# Mutations in a nanobody designed against a DUF1398 protein

The target is a DUF1398 domain-containing protein from Bacillales.

Target sequence: MNVQEVKRISEVSKLERWPYPRTFQALIDAGVTSYRTEVADNFTVYMGEGDRYEDMNSAMAEKSEIADEFHGDEVKSGLVHHQQHRTPYADFLKDMAKAGVHYYIVDMPGRMITYTSGRPGESYAEAIPAFE

Starting nanobody, numbered sequentially along the chain: QVQLVESGGGLVQAGGSLRLSCAASGFTFSTGVMAWYRQAPGKEREWVAAILIGSGSTRYADSVKGRFTISRDNAKNTVYLQMNSLKPEDTAVYYCNVYEQGGGGLSGDYWGQGTQVTVSA

This is the structural model for those sequences.
Amino acid sequence: MNVQEVKRISEVSKLERWPYPRTFQALIDAGVTSYRTEVADNFTVYMGEGDRYEDMNSAMAEKSEIADEFHGDEVKSGLVHHQQHRTPYADFLKDMAKAGVHYYIVDMPGRMITYTSGRPGESYAEAIPAFE
Amino acid sequence: QVQLVESGGGLVQAGGSLRLSCAASGFTFSTGVMAWYRQAPGKEREWVAAILIGSGSTRYADSVKGRFTISRDNAKNTVYLQMNSLKPEDTAVYYCNVYEQGGGGLSGDYWGQGTQVTVSA
């Protein structure tokens, strides 16, 4: 993973408002194989082959409490709701916290996103569609 | 509901200064991008300046570099645009904008109502 390029992509993609497919491909080209985001505060870690980059500026100032029980049906309905109504990302994270999601992982080669409590069998996964 | 309220616009002579504020409610400044755009009568809306809320990294349009400064006060959920050495060409309605990009391609884009800046010769 080219950490300096990942840093540049992370900043420039937001400042210039790159569509997500462009950002996703640029991260792949920089050697990112996955990234993990903590639902409580949005803290994000990028992972490559044999290395990682912790984005210390990704974290929110306040952390949400994560519900004890995982509800995969609420994860699915929350995704549909926030996609349809284009609601604030911070509100989406609060809904994921209420559904018992501790983090999500994006698998770049597999084009999958998994929402999980971190406990076995407690996850909900969706494909990341190819966008043109 | 996310609301962005701009203030600090007004009439100023060329060479003068103004400070714009954008106060956010229903949204916590922790991730994303705050930006200022402007639109002069009969022209397309153009980007002016941006700040990454997390890192504080900034960008400016070439036409305002060295004259305008964007800054933030996360405790007040407020972003500022300090405008110095104003020119008649800076006359426009100035809009505050928040852009978010989340995991899996979720994104949000929110606009204020605008504040008028008029720079007389």
């Amino acid at each position: 993973m080219n950490v300096q390029e990942v840093k540049r992509i992370s900043e420039v993609s937001k400042l210039e408002r790159w569509p997500y497919p462009r950002t996703f491909q640029a991260l792949i080209d920089a050697g990112v194989t996955s990234y993990r985001t903590e639902v409580a505060d949005n803290f994000t870690v990028y992972m490559g082959e044999g290395d990682r980059y912790e984005d210390m500026n990704s974290a929110m100032a306040e952390k949400s409490e994560i519900a004890d029980e995982f509800h995969g049906d609420e994860v699915k309905s929350g995704l549909v709701h926030h996609q349809q109504h284009r609601t604030p990302y911070a509100d989406f994270l609060k809904d994921m916290a209420k559904a018992g999601v501790h983090y999500y992982i994006v698998d770049m080669p597999g084009r999958m996103i998994t929402y999980t409590s971190g406990r076995p069998g407690e996850s909900y996964a969706e494909a990341i569609p190819a966008f043109e | 509901q996310v609301q962005l309220v701009e203030s600090g616009g007004g009439l100023v002579q060329a060479g003068g200064s103004l400070r714009l504020s954008c106060a956010a409610s229903g949204f916590t400044f922790s991730t994303g991008v705050m930006a200022w755009y402007r639109q002069a009568p009969g022209k397309e809306r153009e980007w002016v300046a941006a700040i990454l809320i997390g890192s504080g990294s900034t960008r400016y349009a070439d036409s305002v570099k060295g004259r305008f400064t964007i800054s933030r006060d996360n405790a007040k959920n407020t972003v500022y645009l300090q405008m110095n050495s104003l020119k008649p060409e800076d006359t426009a309605v100035y809009y505050c904008n928040v852009y978010e990009q989340g995991g899996g391609g979720l994104s949000g884009d929110y606009w204020g109502q605008g504040t008028q800046v008029t720079v007389s010769a």

All structures and binding effects here are computed predictions, and experiments might show something different.

1. G102I, in CDR3, ranks far worse than the starting design, which remains the template for further mutation. The glycine only grazes target Y89 and Y104, and the mutant has no reliably modelled binding position. A branched side chain may crowd the site or restrict a bend that glycine permits.

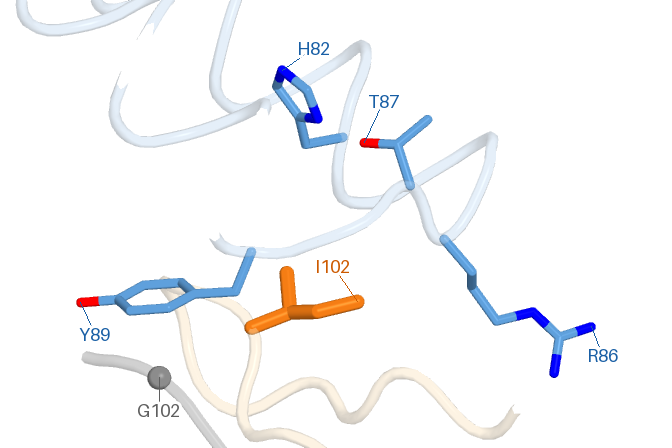
G102I overlaid on the template's pose near target H82, R86 and Y89, with the old residue gray, the new one orange and the target blue. Each close-up shows one of several predicted models, with close polar atoms joined by dashes; a bond that most other predictions lack is treated as absent in the text.

2. L106R, in CDR3, leaves predicted binding essentially unchanged. Like leucine, arginine rests against target F92, and it also reaches target H82 and forms a salt bridge with target E126. Elsewhere, binder R59 pairs with target E16, and the binder G104 backbone hydrogen-bonds to target Y20. The cost of removing water from these polar groups may offset their benefit. The template keeps leucine.

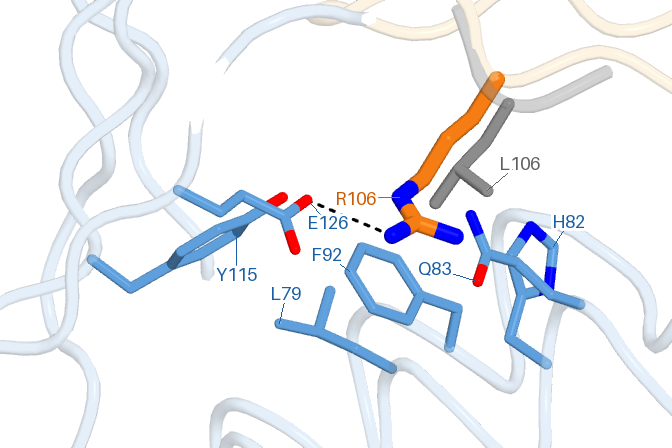
L106R beside target H82, F92 and E126.

3. S30A, Y99R and Y110G together rank far worse and are dropped. In the template, S30 contacts target M60, Y99 lies against target K14 and R17, and Y110 meets target P88 and the R86 backbone. The mutant cannot be placed with confidence. Arginine beside the positively charged K14 and R17 is a plausible liability, as is losing the ring at 110.

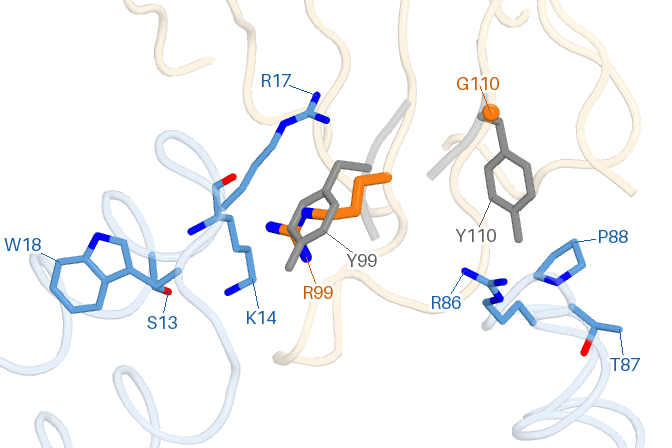
Y99R and Y110G overlaid on the template's pose near target K14, R17, R86 and P88.

4. With V33E, G103L and Y110Q, predicted binding is much weaker. Binder V33 normally sits against target K14 and L15, the G103 backbone hydrogen-bonds to target Y104, and binder Y110 covers target P88. No dependable complex emerges. Polar replacements at the packing sites or bulk at 103 could be responsible, and the template stands.

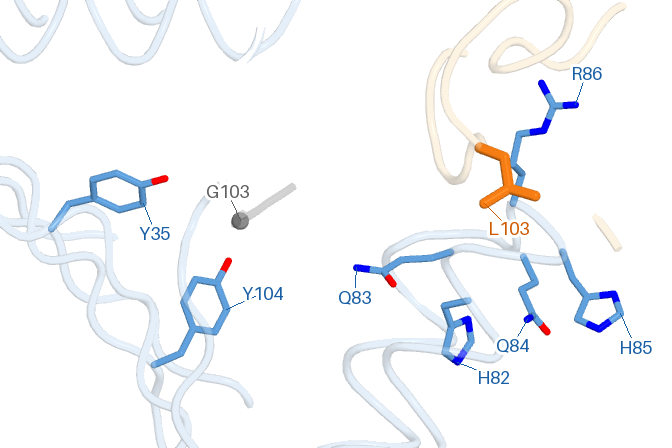
G103L overlaid on the template's pose near target Y35, H82 and Y104.

5. S57L with G108S ranks better and becomes the template. In CDR2, leucine trades serine's hydrogen bond to target E11 for packing against target E11 and L15. In CDR3, serine hydrogen-bonds to the target Y89 backbone, where glycine had no lasting contact. Binder D109 also gains a salt bridge to target R86. Either the nonpolar cover on L15 or the added loop anchoring could account for the gain.

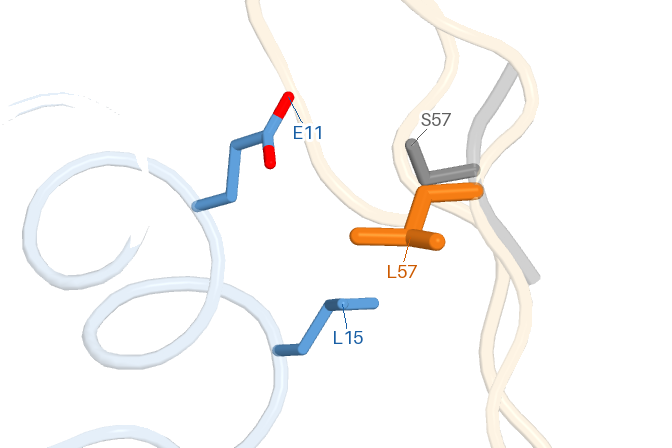
S57L beside target E11 and L15.

6. Q101L, in CDR3, weakens predicted binding. Glutamine hydrogen-bonds to the backbone of target W18, whereas leucine merely brushes target K14. The two side chains are similar in size, which suggests that the polar amide is what matters here. Glutamine is retained.

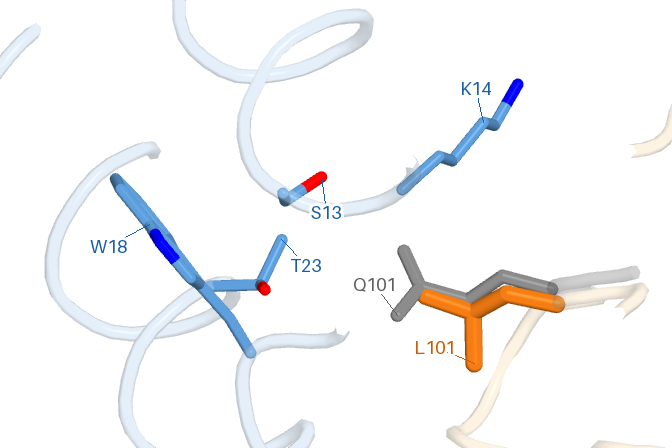
Q101L near target S13, K14 and W18.

7. The L52Y and E100R mutant ranks far worse and is set aside. In the template, L52 of CDR2 nestles against target helix residues E11, K14 and L15, while E100 of CDR3 contacts target Y89 and hydrogen-bonds to its backbone. The mutant's placement is uncertain. Tyrosine may be too large for the helix contact, and arginine cannot replace glutamate as a hydrogen-bond acceptor.

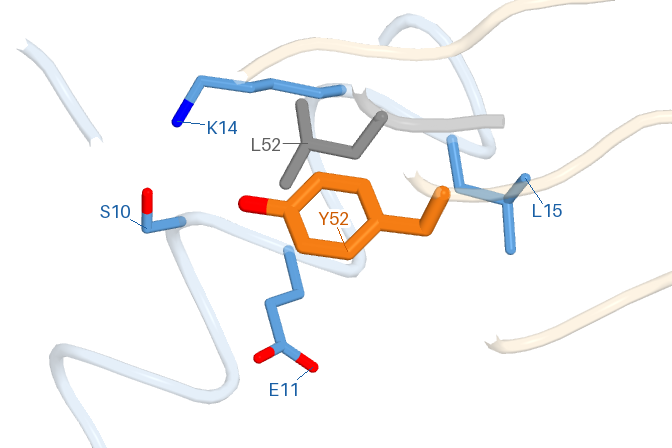
L52Y near target E11, K14 and L15.

8. Combining L52P, L57F and G102N makes predicted binding far weaker, and none is kept. Both binder leucines lie against target E11 and L15, while G102 skims target Y89 and Y104. Without a credible bound model, the cause is open: proline could distort CDR2, or either of the larger side chains could crowd the interface.

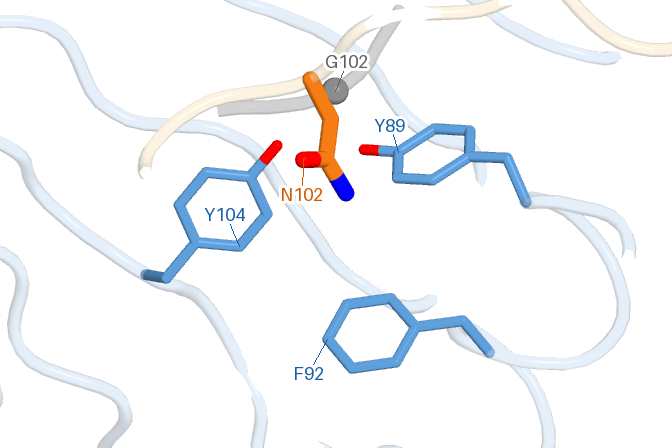
G102N near target Y89, F92 and Y104.

9. T31L with G103D ranks worse, leaving the template unchanged. In CDR1, residue 31 keeps target M60 but exchanges target N42 for Y89. Aspartate replaces glycine's backbone bond to target Y104 with packing among target Y20, Y35 and Y104, hydrogen-bonding to Y35 and Y104. Binder D109 loses its salt bridge to target R86. Enclosing a charge among aromatic rings may cost more than these bonds return, although neither mutation is isolated.

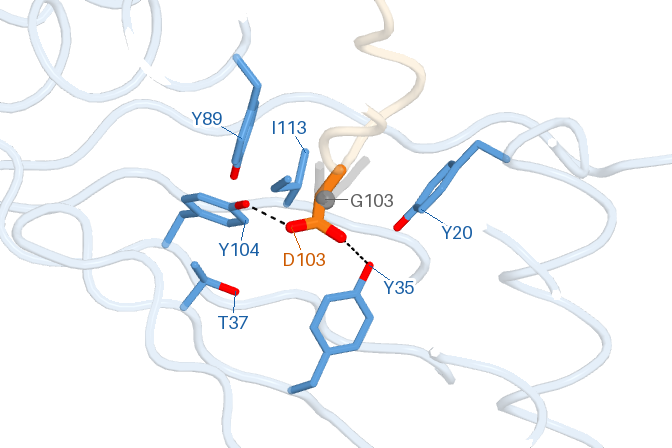
G103D among target Y20, Y35 and Y104.

10. A50W, Y99Q and G104W give much weaker predicted binding and are discarded. In the template, A50 of CDR2 lightly touches target L15, Y99 supports target R17, and the G104 backbone hydrogen-bonds to target Y35. The mutant has no well-defined binding position. Tryptophans may not fit where such small residues sat, and glutamine removes the aromatic face beside R17.

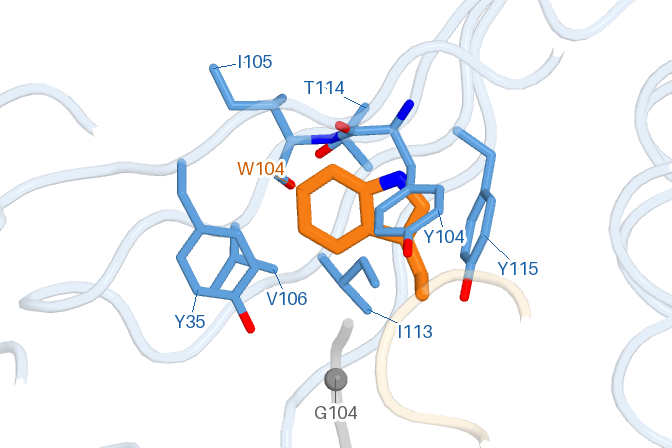
G104W overlaid on the template's pose near target Y35, Y104 and I113.

11. T31H, G103K and D109Y rank far worse, so the template is unchanged. The original residues provide, respectively, packing against target N42 and M60, a backbone bond to target Y104 and a salt bridge to target R86. New contacts cannot be assigned reliably, but tyrosine cannot preserve the salt bridge, and lysine may suit the target's aromatic patch poorly.

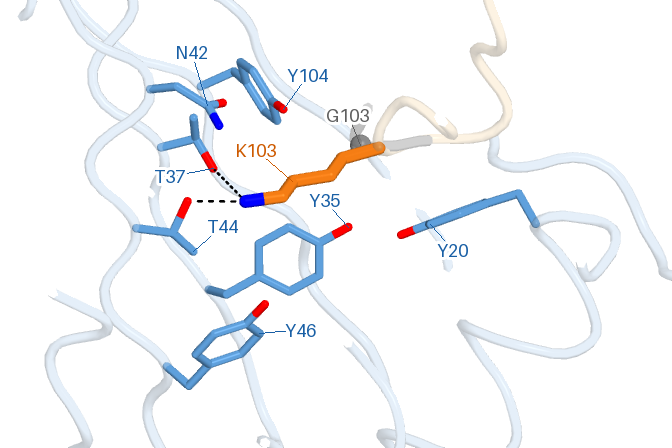
G103K near target Y20, Y35 and Y104.

12. Predicted binding is far weaker with G54Y, R59F and Y99D, and none carries forward. In CDR2, G54 has only marginal contact with target N57, as does R59 with target V12 and L15. Binder Y99 lies against target R17. No convincing complex results. Aspartate might attract R17, but any such benefit seems outweighed by the lost ring or the new CDR2 aromatics.

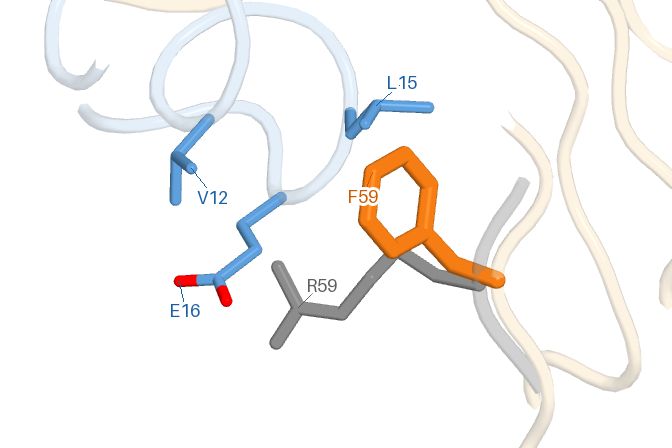
R59F overlaid on the template's pose near target V12, L15 and E16.

13. The T31R, S55R and S108N mutant ranks worse and is not kept. Binder R31 retains target N42 but leaves target M60 for Y89. Residue 55, in CDR2, shifts from target N57 to a salt bridge with target E11, close to the like charge of target K7. Residue 108 moves its hydrogen bond from the target Y89 backbone to that of T87 and touches target R86. Repulsion or the lost contacts may outweigh the new ones.

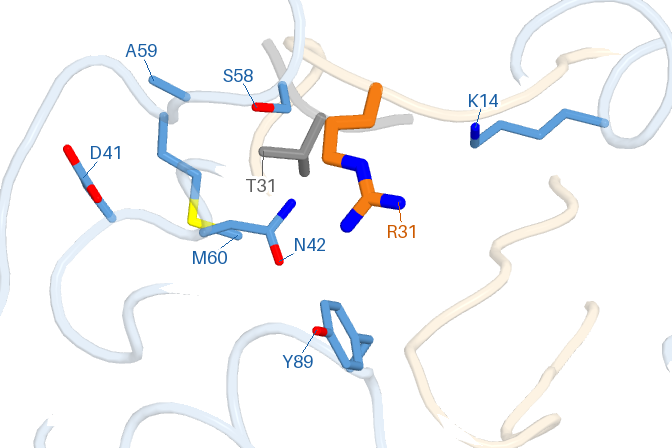
T31R near target N42, M60 and Y89.

14. L57R, Q101L and G105E rank far worse and are dropped. In the template, L57 covers target E11 and L15, Q101 bonds to the target W18 backbone, and G105 grazes target Y20. The mutant's bound arrangement is unresolved. Since Q101L alone is less damaging, one or both new charged residues probably add to the loss.

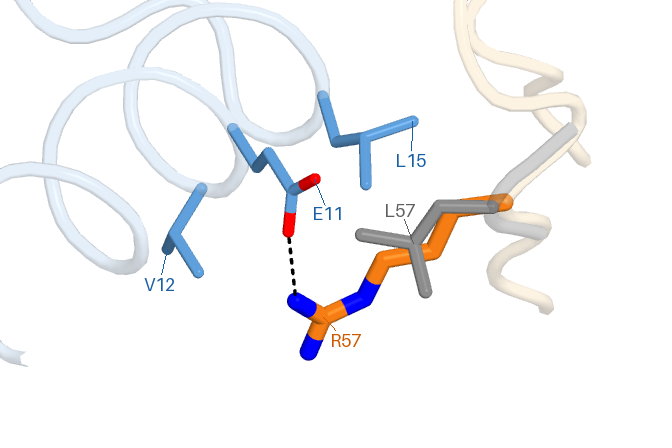
L57R beside target E11, V12 and L15.

15. G103K alone makes predicted binding far weaker. Lysine lies against target Y35 and Y104, but glycine's backbone bond to Y104 disappears. Binder Q101 gains contact with target K14, while binder V2 loses target P88. Every mutant with a side chain at 103 ranks worse, whether that side chain is nonpolar, acidic or basic, suggesting a need for glycine's size or flexibility. Glycine stays.

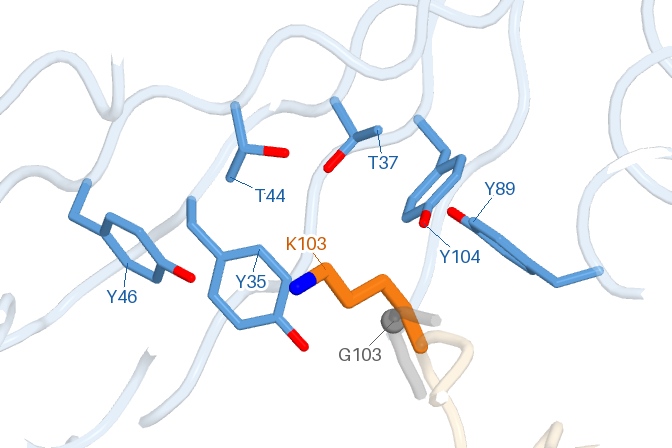
G103K near target Y35, Y89 and Y104.

16. F27L, T31L and L106S strengthen predicted binding, and all enter the template. In CDR1, L27 just reaches target P88, where phenylalanine had no consistent contact, and L31 preserves packing against target N42 and M60. Binder S106 gives up target F92 for a hydrogen bond to target H82, and the G103 backbone gains one to target Y35. Binder V2 and E100 lose packing against target P88 and Y89, respectively, and D109 loses its salt bridge to target R86. The new hydrogen bonds may compensate, but no single mutation can be credited.

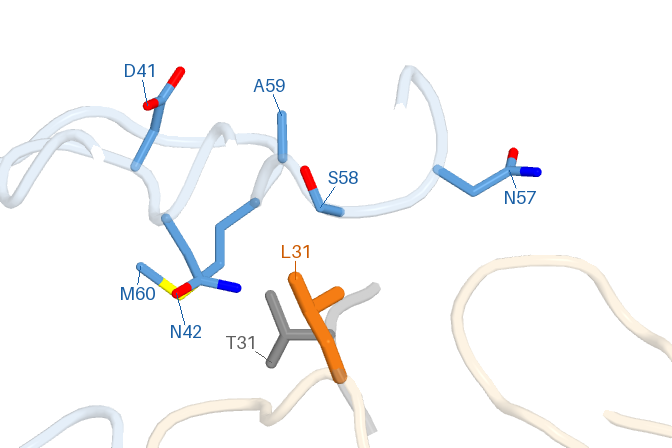
T31L near target N42, N57 and M60.

17. Y110F, at the end of CDR3, ranks far better and joins the template. Removing the hydroxyl ends a hydrogen bond to the target R86 backbone, while the ring stays against target P88. Binder S108 now bonds to that backbone, framework V2 regains target P88, and Q101 contacts target K14. The hydroxyl's removal plausibly lets neighbouring residues settle into a better fit.

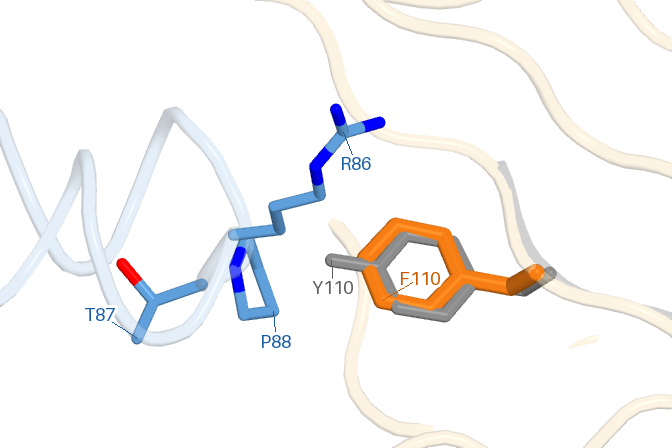
Y110F beside target R86, T87 and P88.

18. Y99W with S107R ranks worse and is not adopted. Tryptophan keeps tyrosine's contact with target R17 and adds target K14. Serine 107 only skirts target R86, whereas arginine brings a like charge near target R17. Binder Y37, G103 and S108 gain hydrogen bonds to target R17, Y20 and T87, respectively. However, binder Q101 loses target K14 and its bonds to the target S13 and W18 backbones. That loss, or the repulsion, may explain the decline.

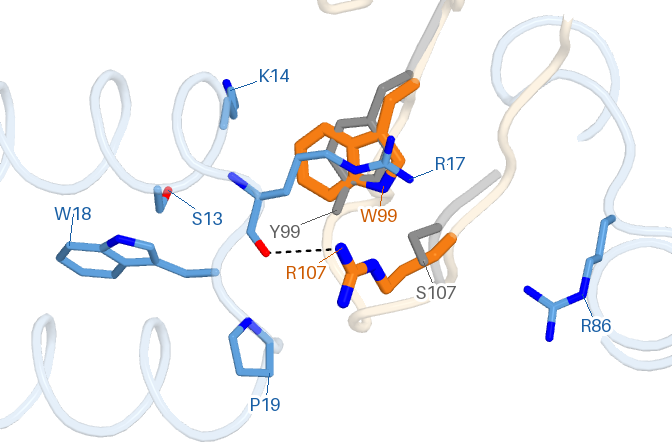
Y99W and S107R near target K14, R17, W18 and R86.

The best design is mutant 17, carrying F27L, T31L, S57L, L106S, G108S and Y110F. It ranks far better than the start, with a confidently predicted interface.

Final sequence: QVQLVESGGGLVQAGGSLRLSCAASGLTFSLGVMAWYRQAPGKEREWVAAILIGSGLTRYADSVKGRFTISRDNAKNTVYLQMNSLKPEDTAVYYCNVYEQGGGGSSSDFWGQGTQVTVSA

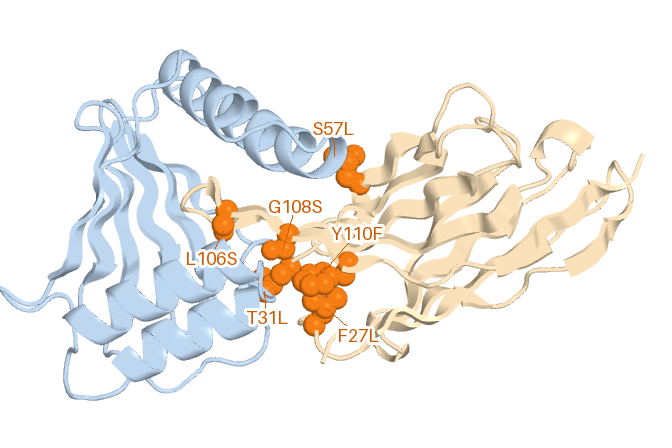
The final complex, with the target pale blue, the binder pale orange and side chains that differ from the start as orange spheres.

The predictions favor moderately sized nonpolar side chains around a CDR3 held by hydrogen bonds. Binder V33, L52 and L57 cover the target helix around L15, and binder L31 meets target N42, M60 and A90. Binder V2, L27 and F110 gather at target P88, with phenylalanine strongly preferred to tyrosine at 110. Target R17 is held by the rings of binder Y37 and Y99 and a hydrogen bond from N97. Binder E100, Q101 and S108 offer polar groups to the target backbone, and S106 bonds to target H82.

Single mutations most directly support glutamine at 101, glycine at 102 and 103, and phenylalanine at 110; the other preferences rest on combined mutations or modelled contacts. The predictions disfavor bulk in the glycine-rich turn beside the target's tyrosines, loss of the amide at 101 and, less certainly, positive charge near target R17. Extra contacts, even salt bridges, do not by themselves strengthen predicted binding.